# Nanobody mutations against cytidine deaminase

Target, cytidine deaminase: MENKKLIEMAIEARDNSSYTPYSNFKVGAAVEMEDGSVYSGGNIEISSYSPTNCAERTAIFKAVSEGHREIKKIAIVSSGGETFPCGVCRQVIREFGKDVQIIIATTPEDYKVFTLEELLPHSFGPEDLGVKNV

Starting nanobody (both chains numbered sequentially): DVQLVESGGGLVQPGGSLRLSCAASGDISRITWMGWYRQAPGKQRELVATIYKDGSTYYADSVKGRFTISRDNAKNTVYLQMNSLRPEDTAVYYCNALASIGLFALRAYWGQGTLVTVSS

All structures and binding changes are computed, and none is measured in the laboratory.

## L103I and F104G

For L103I with F104G, predicted binding is higher. In CDR3, glycine gives up the phenylalanine's packing against target E12, A13, N16, S17 and S40 but keeps the backbone pairing with S40. Both new residues hydrogen-bond through their backbones to target K62, suggesting that backbone fit matters more here than bulk. This design becomes the running best.

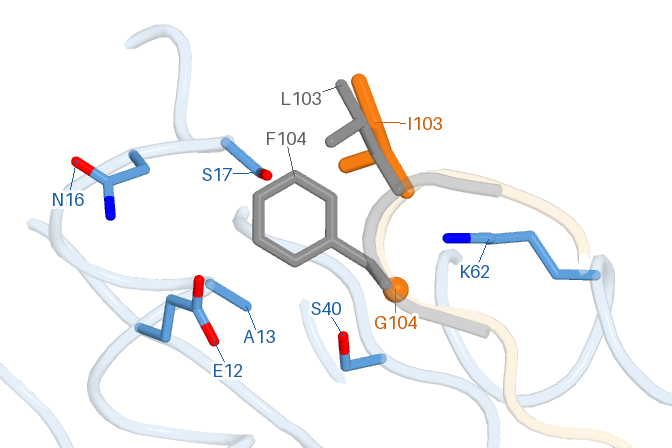
F104G and L103I near target E12, S17, S40 and K62, with old side chains gray, new ones orange and target residues blue. Here and below, any dashes link polar atoms that lie close in one sampled model; the description keeps to bonds found in a majority of the models.

## Y52H and A105S

With Y52H and A105S, interaction with the target is predicted to be disfavored. In CDR2, histidine loses the tyrosine's hydrogen bond to target E2 and its packing against K5, and binder W33 loses target M1. Serine still rests against target Y39, so the losses around position 52 are the likelier cause.

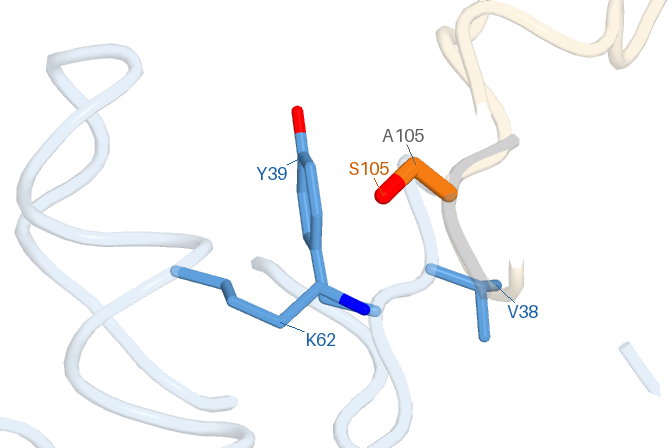
A105S beside target V38, Y39 and K62.

## I101H and A108E

The I101H, A108E variant is predicted to bind far less strongly than the running best and cannot be placed reliably. Binder I101 only grazes target Y39, whereas A108 lies against target G36 and bonds through its backbone to S37. Glutamate may be too large there, or repelled by nearby target D35.

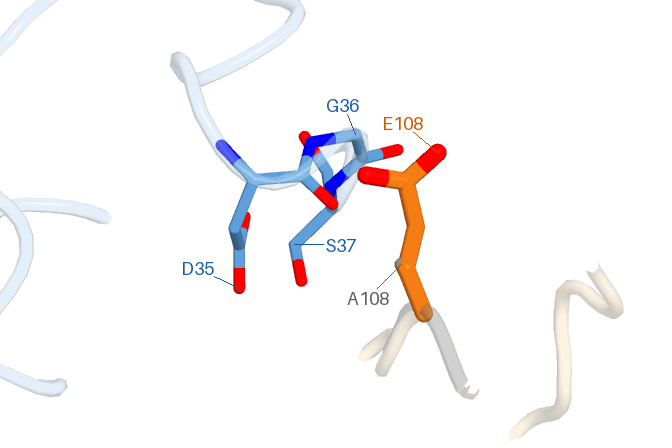
A108E, overlaid on the earlier pose, near target D35, G36 and S37.

## Y52Q and G104L

Against the running best, Y52Q with G104L is predicted to make a much poorer binder. Glutamine hydrogen-bonds to target K5 instead of E2. Leucine keeps the backbone bonds to target S40 and K62 and adds packing against E12, A13 and S40. These contacts do not explain so large a decline.

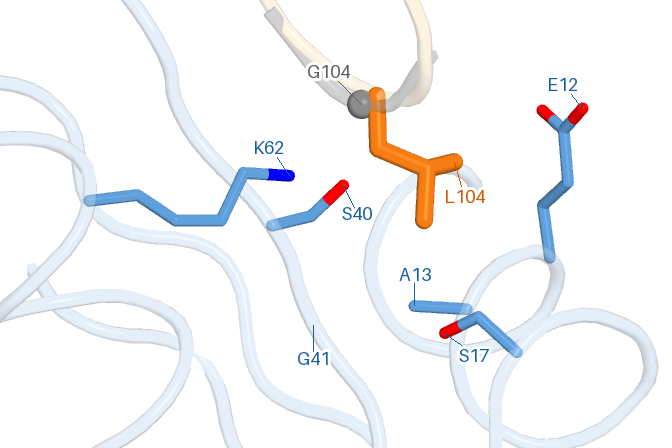
G104L among target E12, A13, S40 and K62.

## S56G and G104S

S56G and G104S together strongly disfavor predicted binding. In CDR2, glycine removes only a marginal contact with target K5. Serine 104 adds contact with target S40 but lacks the backbone bond to K62, which may be the costlier change.

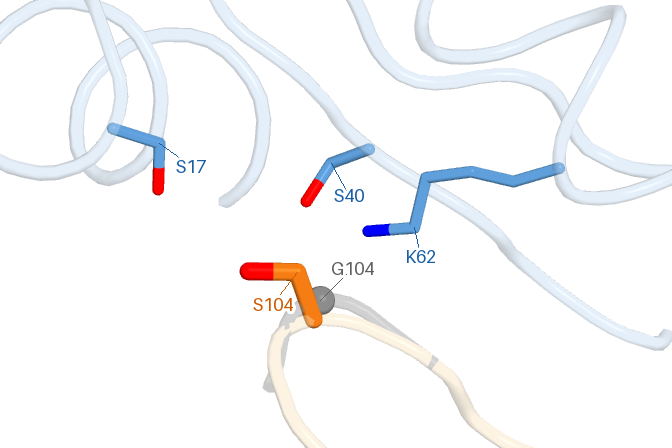
G104S near target S17, S40 and K62.

## L98R and A105F

For the L98R, A105F variant, predicted affinity is far below the running best, and its placement is uncertain. In CDR3, L98 lightly brushes target M1, G36 and V38, while A105 sits against target Y39. Either larger side chain could crowd this target strand.

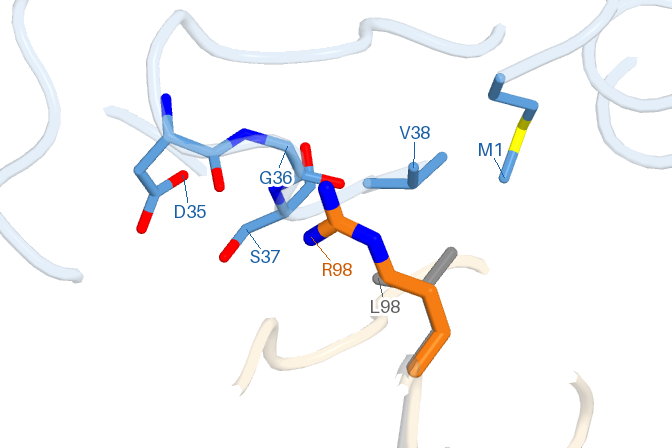
L98R, overlaid on the earlier pose, near target M1, G36 and V38.

## W33Y and Y52D

For W33Y with Y52D, predicted binding is higher. In CDR1, tyrosine keeps the tryptophan's contact with target M1, adds packing against E2 and K5, and hydrogen-bonds to E2. Aspartate trades the old contacts at position 52 for a salt bridge with target K5, while binder L47 and T50 now engage target E2. The pair appears to complement both target charges and becomes the running best.

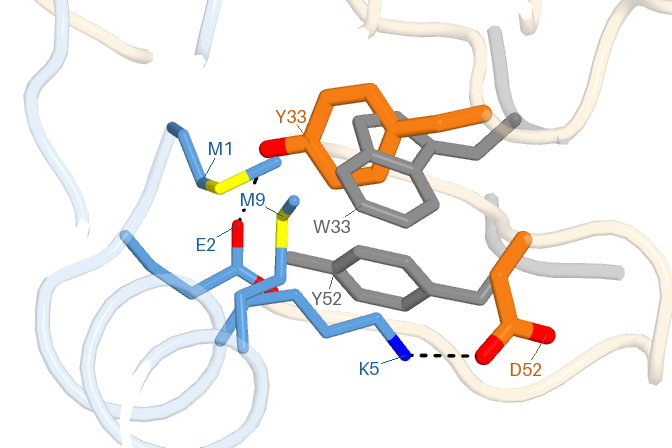
W33Y and Y52D facing target M1, E2 and K5.

## T50I and L106R

With T50I and L106R, interaction is predicted to be strongly disfavored. In CDR2, isoleucine cannot make the threonine's hydrogen bond to target E2. Arginine, in CDR3, gains a salt bridge with target E12 but loses the leucine's packing against V38, and binder G104 loses its bond to target K62. The new charge pair apparently cannot offset these losses.

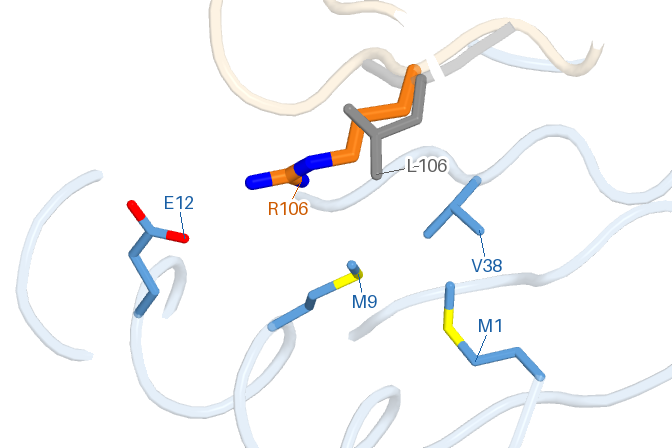
L106R near target M9, E12 and V38.

## D52E and A105M

The D52E, A105M variant is predicted to bind about as strongly as the running best. Glutamate preserves the salt bridge with target K5, and methionine extends from target Y39 to E66. The bonds from binder T50 to target E2 and binder G104 to target K62 disappear, so gains and losses may cancel. The running best stays unchanged.

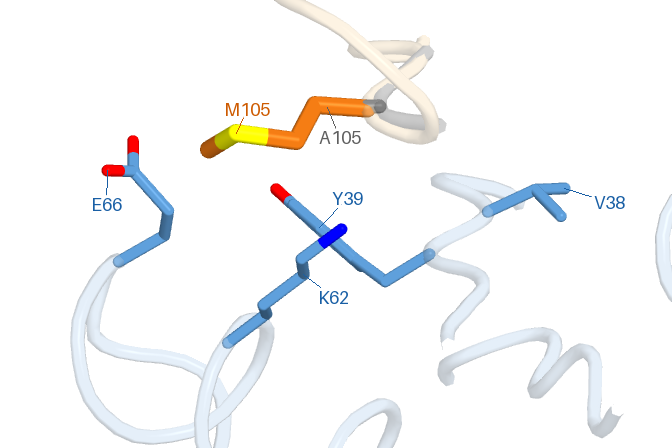
A105M near target Y39, K62 and E66.

## L98Y and G104S

Against the running best, L98Y with G104S is predicted to make a much poorer binder. Tyrosine fits against target M1 and G36 and hydrogen-bonds to the G36 backbone, but serine again favors target S40 over K62. Binder Y33 loses packing against target E2 and K5, and binder R107 loses its salt bridge with target E66. Local gains seem to unsettle the wider interface.

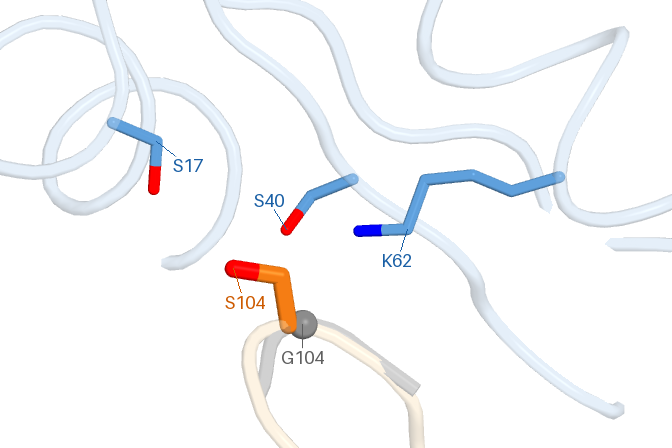
G104S beside target S17, S40 and K62.

## Y33M and A108K

Y33M and A108K together strongly disfavor predicted binding, leaving no dependable model of the complex. Methionine lacks the hydroxyl that bonds to target E2, and lysine puts a long chain where alanine meets target G36 and S37. Both charges have now fared badly at position 108, hinting at a size limit, although each came with another mutation.

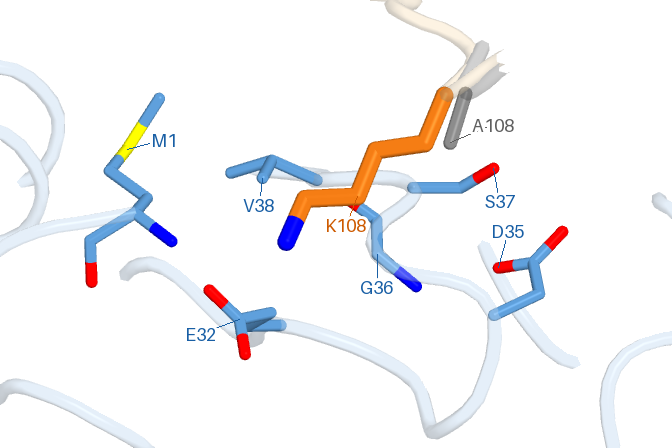
A108K, overlaid on the earlier pose, near target D35, G36 and S37.

## Y33V and D52N

For the Y33V, D52N variant, predicted affinity is lower than that of the running best. Both new residues merely skim target K5. Valine appears too short to reach target M1 and E2 as tyrosine does, and neutral asparagine cannot form the salt bridge.

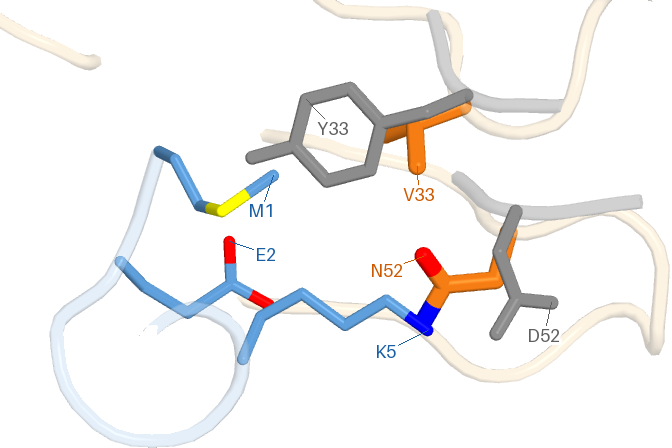
Y33V and D52N facing target M1, E2 and K5.

## G104L and R107I

For G104L with R107I, predicted binding is far lower, and the binder's position is unresolved. Isoleucine removes the charge that pairs CDR3 with target E66, while leucine replaces the flexible glycine beside target S40 and K62. Either could be responsible.

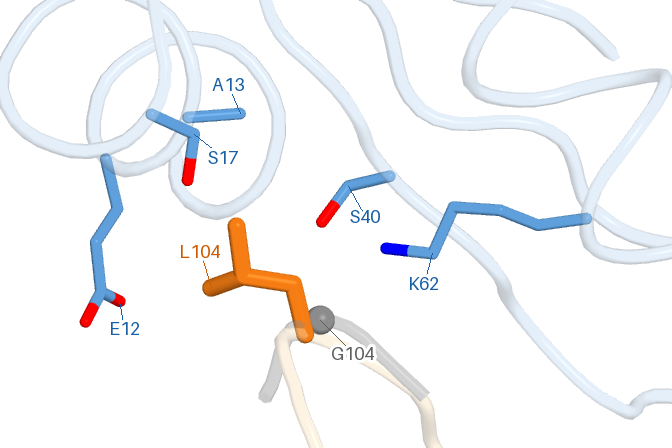
G104L near target E12, A13, S40 and K62.

## L98A and A108L

With L98A and A108L, interaction is predicted to be strongly disfavored, and no trustworthy pose emerges. Alanine shortens a side chain that has only light contact with target M1, G36 and V38. Leucine enlarges position 108 without adding charge, consistent with limited room against target G36 and S37.

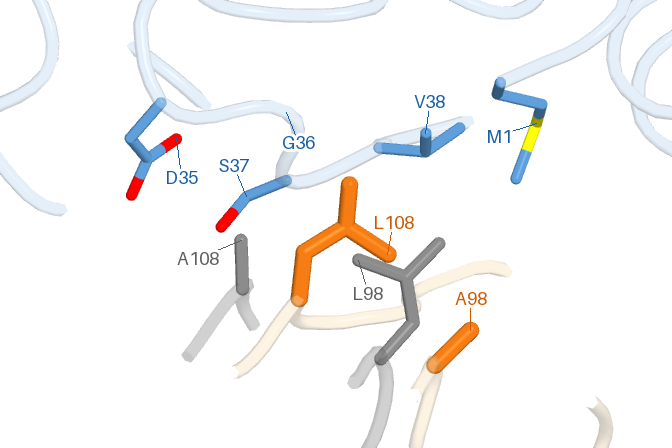
A108L and L98A near target M1, G36, S37 and V38.

## G104A and L106E

The G104A, L106E variant is predicted to bind far less strongly than the running best and has no reliable placement. Glutamate brings charge to where leucine covers hydrophobic target M9 and V38, a plausible mismatch. Alanine may also restrict the backbone beside target S40.

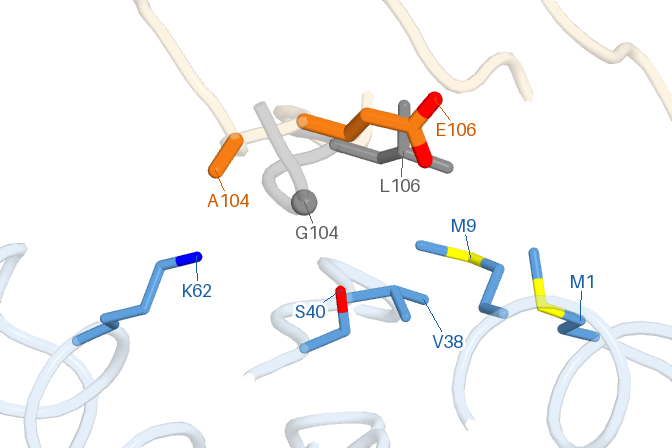
L106E and G104A, overlaid on the earlier pose, near target M9, V38, S40 and K62.

## L98Y and I103L

Against the running best, L98Y with I103L is predicted to make a poorer binder. Leucine 103 keeps the backbone bond to target K62, but binder G104 exchanges its own for a further bond to target S40. Tyrosine again engages target M1 and G36, while binder Y33 loses target E2. Both designs containing L98Y thus loosen Y33, suggesting that the two tyrosines interfere.

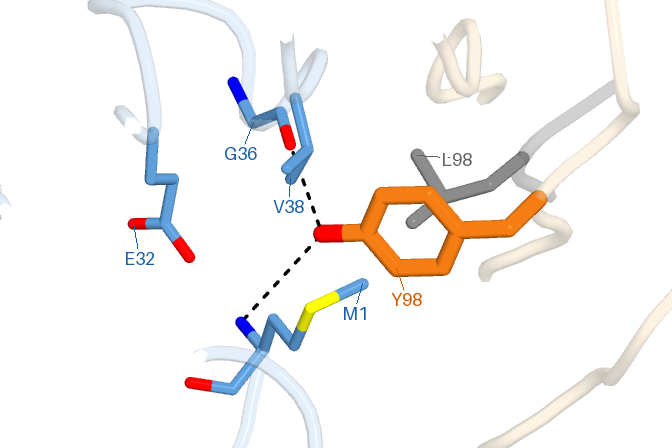
L98Y near target M1, G36 and V38.

## I101L and G104Q

I101L and G104Q together disfavor predicted binding. Like isoleucine, leucine 101 makes only faint contact with the target. Glutamine hydrogen-bonds to target E12, S17 and K62, but binder I103 loses its bond to target K62, and binder Y33 its packing against target K5. The added polar contacts apparently do not compensate.

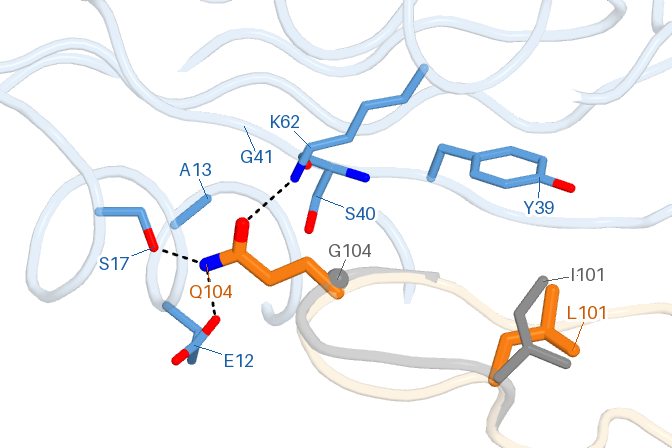
G104Q and I101L near target E12, S17, Y39, S40 and K62.

## What the target favors

The best design carries W33Y, Y52D, L103I and F104G. It is predicted to bind far better than the starting nanobody, with a moderately confident interface.

Final sequence: DVQLVESGGGLVQPGGSLRLSCAASGDISRITYMGWYRQAPGKQRELVATIDKDGSTYYADSVKGRFTISRDNAKNTVYLQMNSLRPEDTAVYYCNALASIGIGALRAYWGQGTLVTVSS

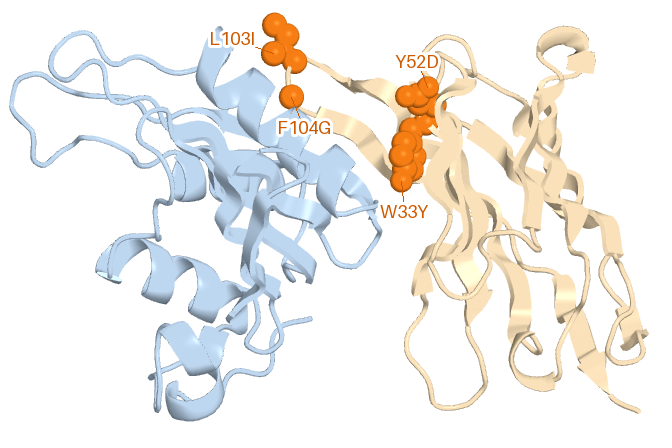
The final complex, with the target pale blue, the binder pale orange and side chains that differ from the start as orange spheres.

Because mutations come in pairs, individual preferences remain inferences. At the target's N-terminus, the predictions favor tyrosine at binder 33 and threonine at 50 to hydrogen-bond to target E2, and an acidic residue at 52 opposite target K5. Binder Y37, L47 and Y58 complete the contacts with target M1 and E2.

Along the target's G36–S40 strand, the predictions favor backbone hydrogen bonding from CDR3, with glycine at binder 104, leucine at 106 against target M9 and V38, and alanine at 108. Binder I103 and G104 hold target K62, binder R107 pairs with target E66, and framework W110 meets target D35. Binder 105 appears to accept alanine or methionine against target Y39.

The predictions argue against replacing binder G104, enlarging 108, placing charge at 106, putting tyrosine or arginine at 98, or neutralizing D52. Extra side-chain contacts are not enough, especially when they cost existing bonds to target E2 or K62.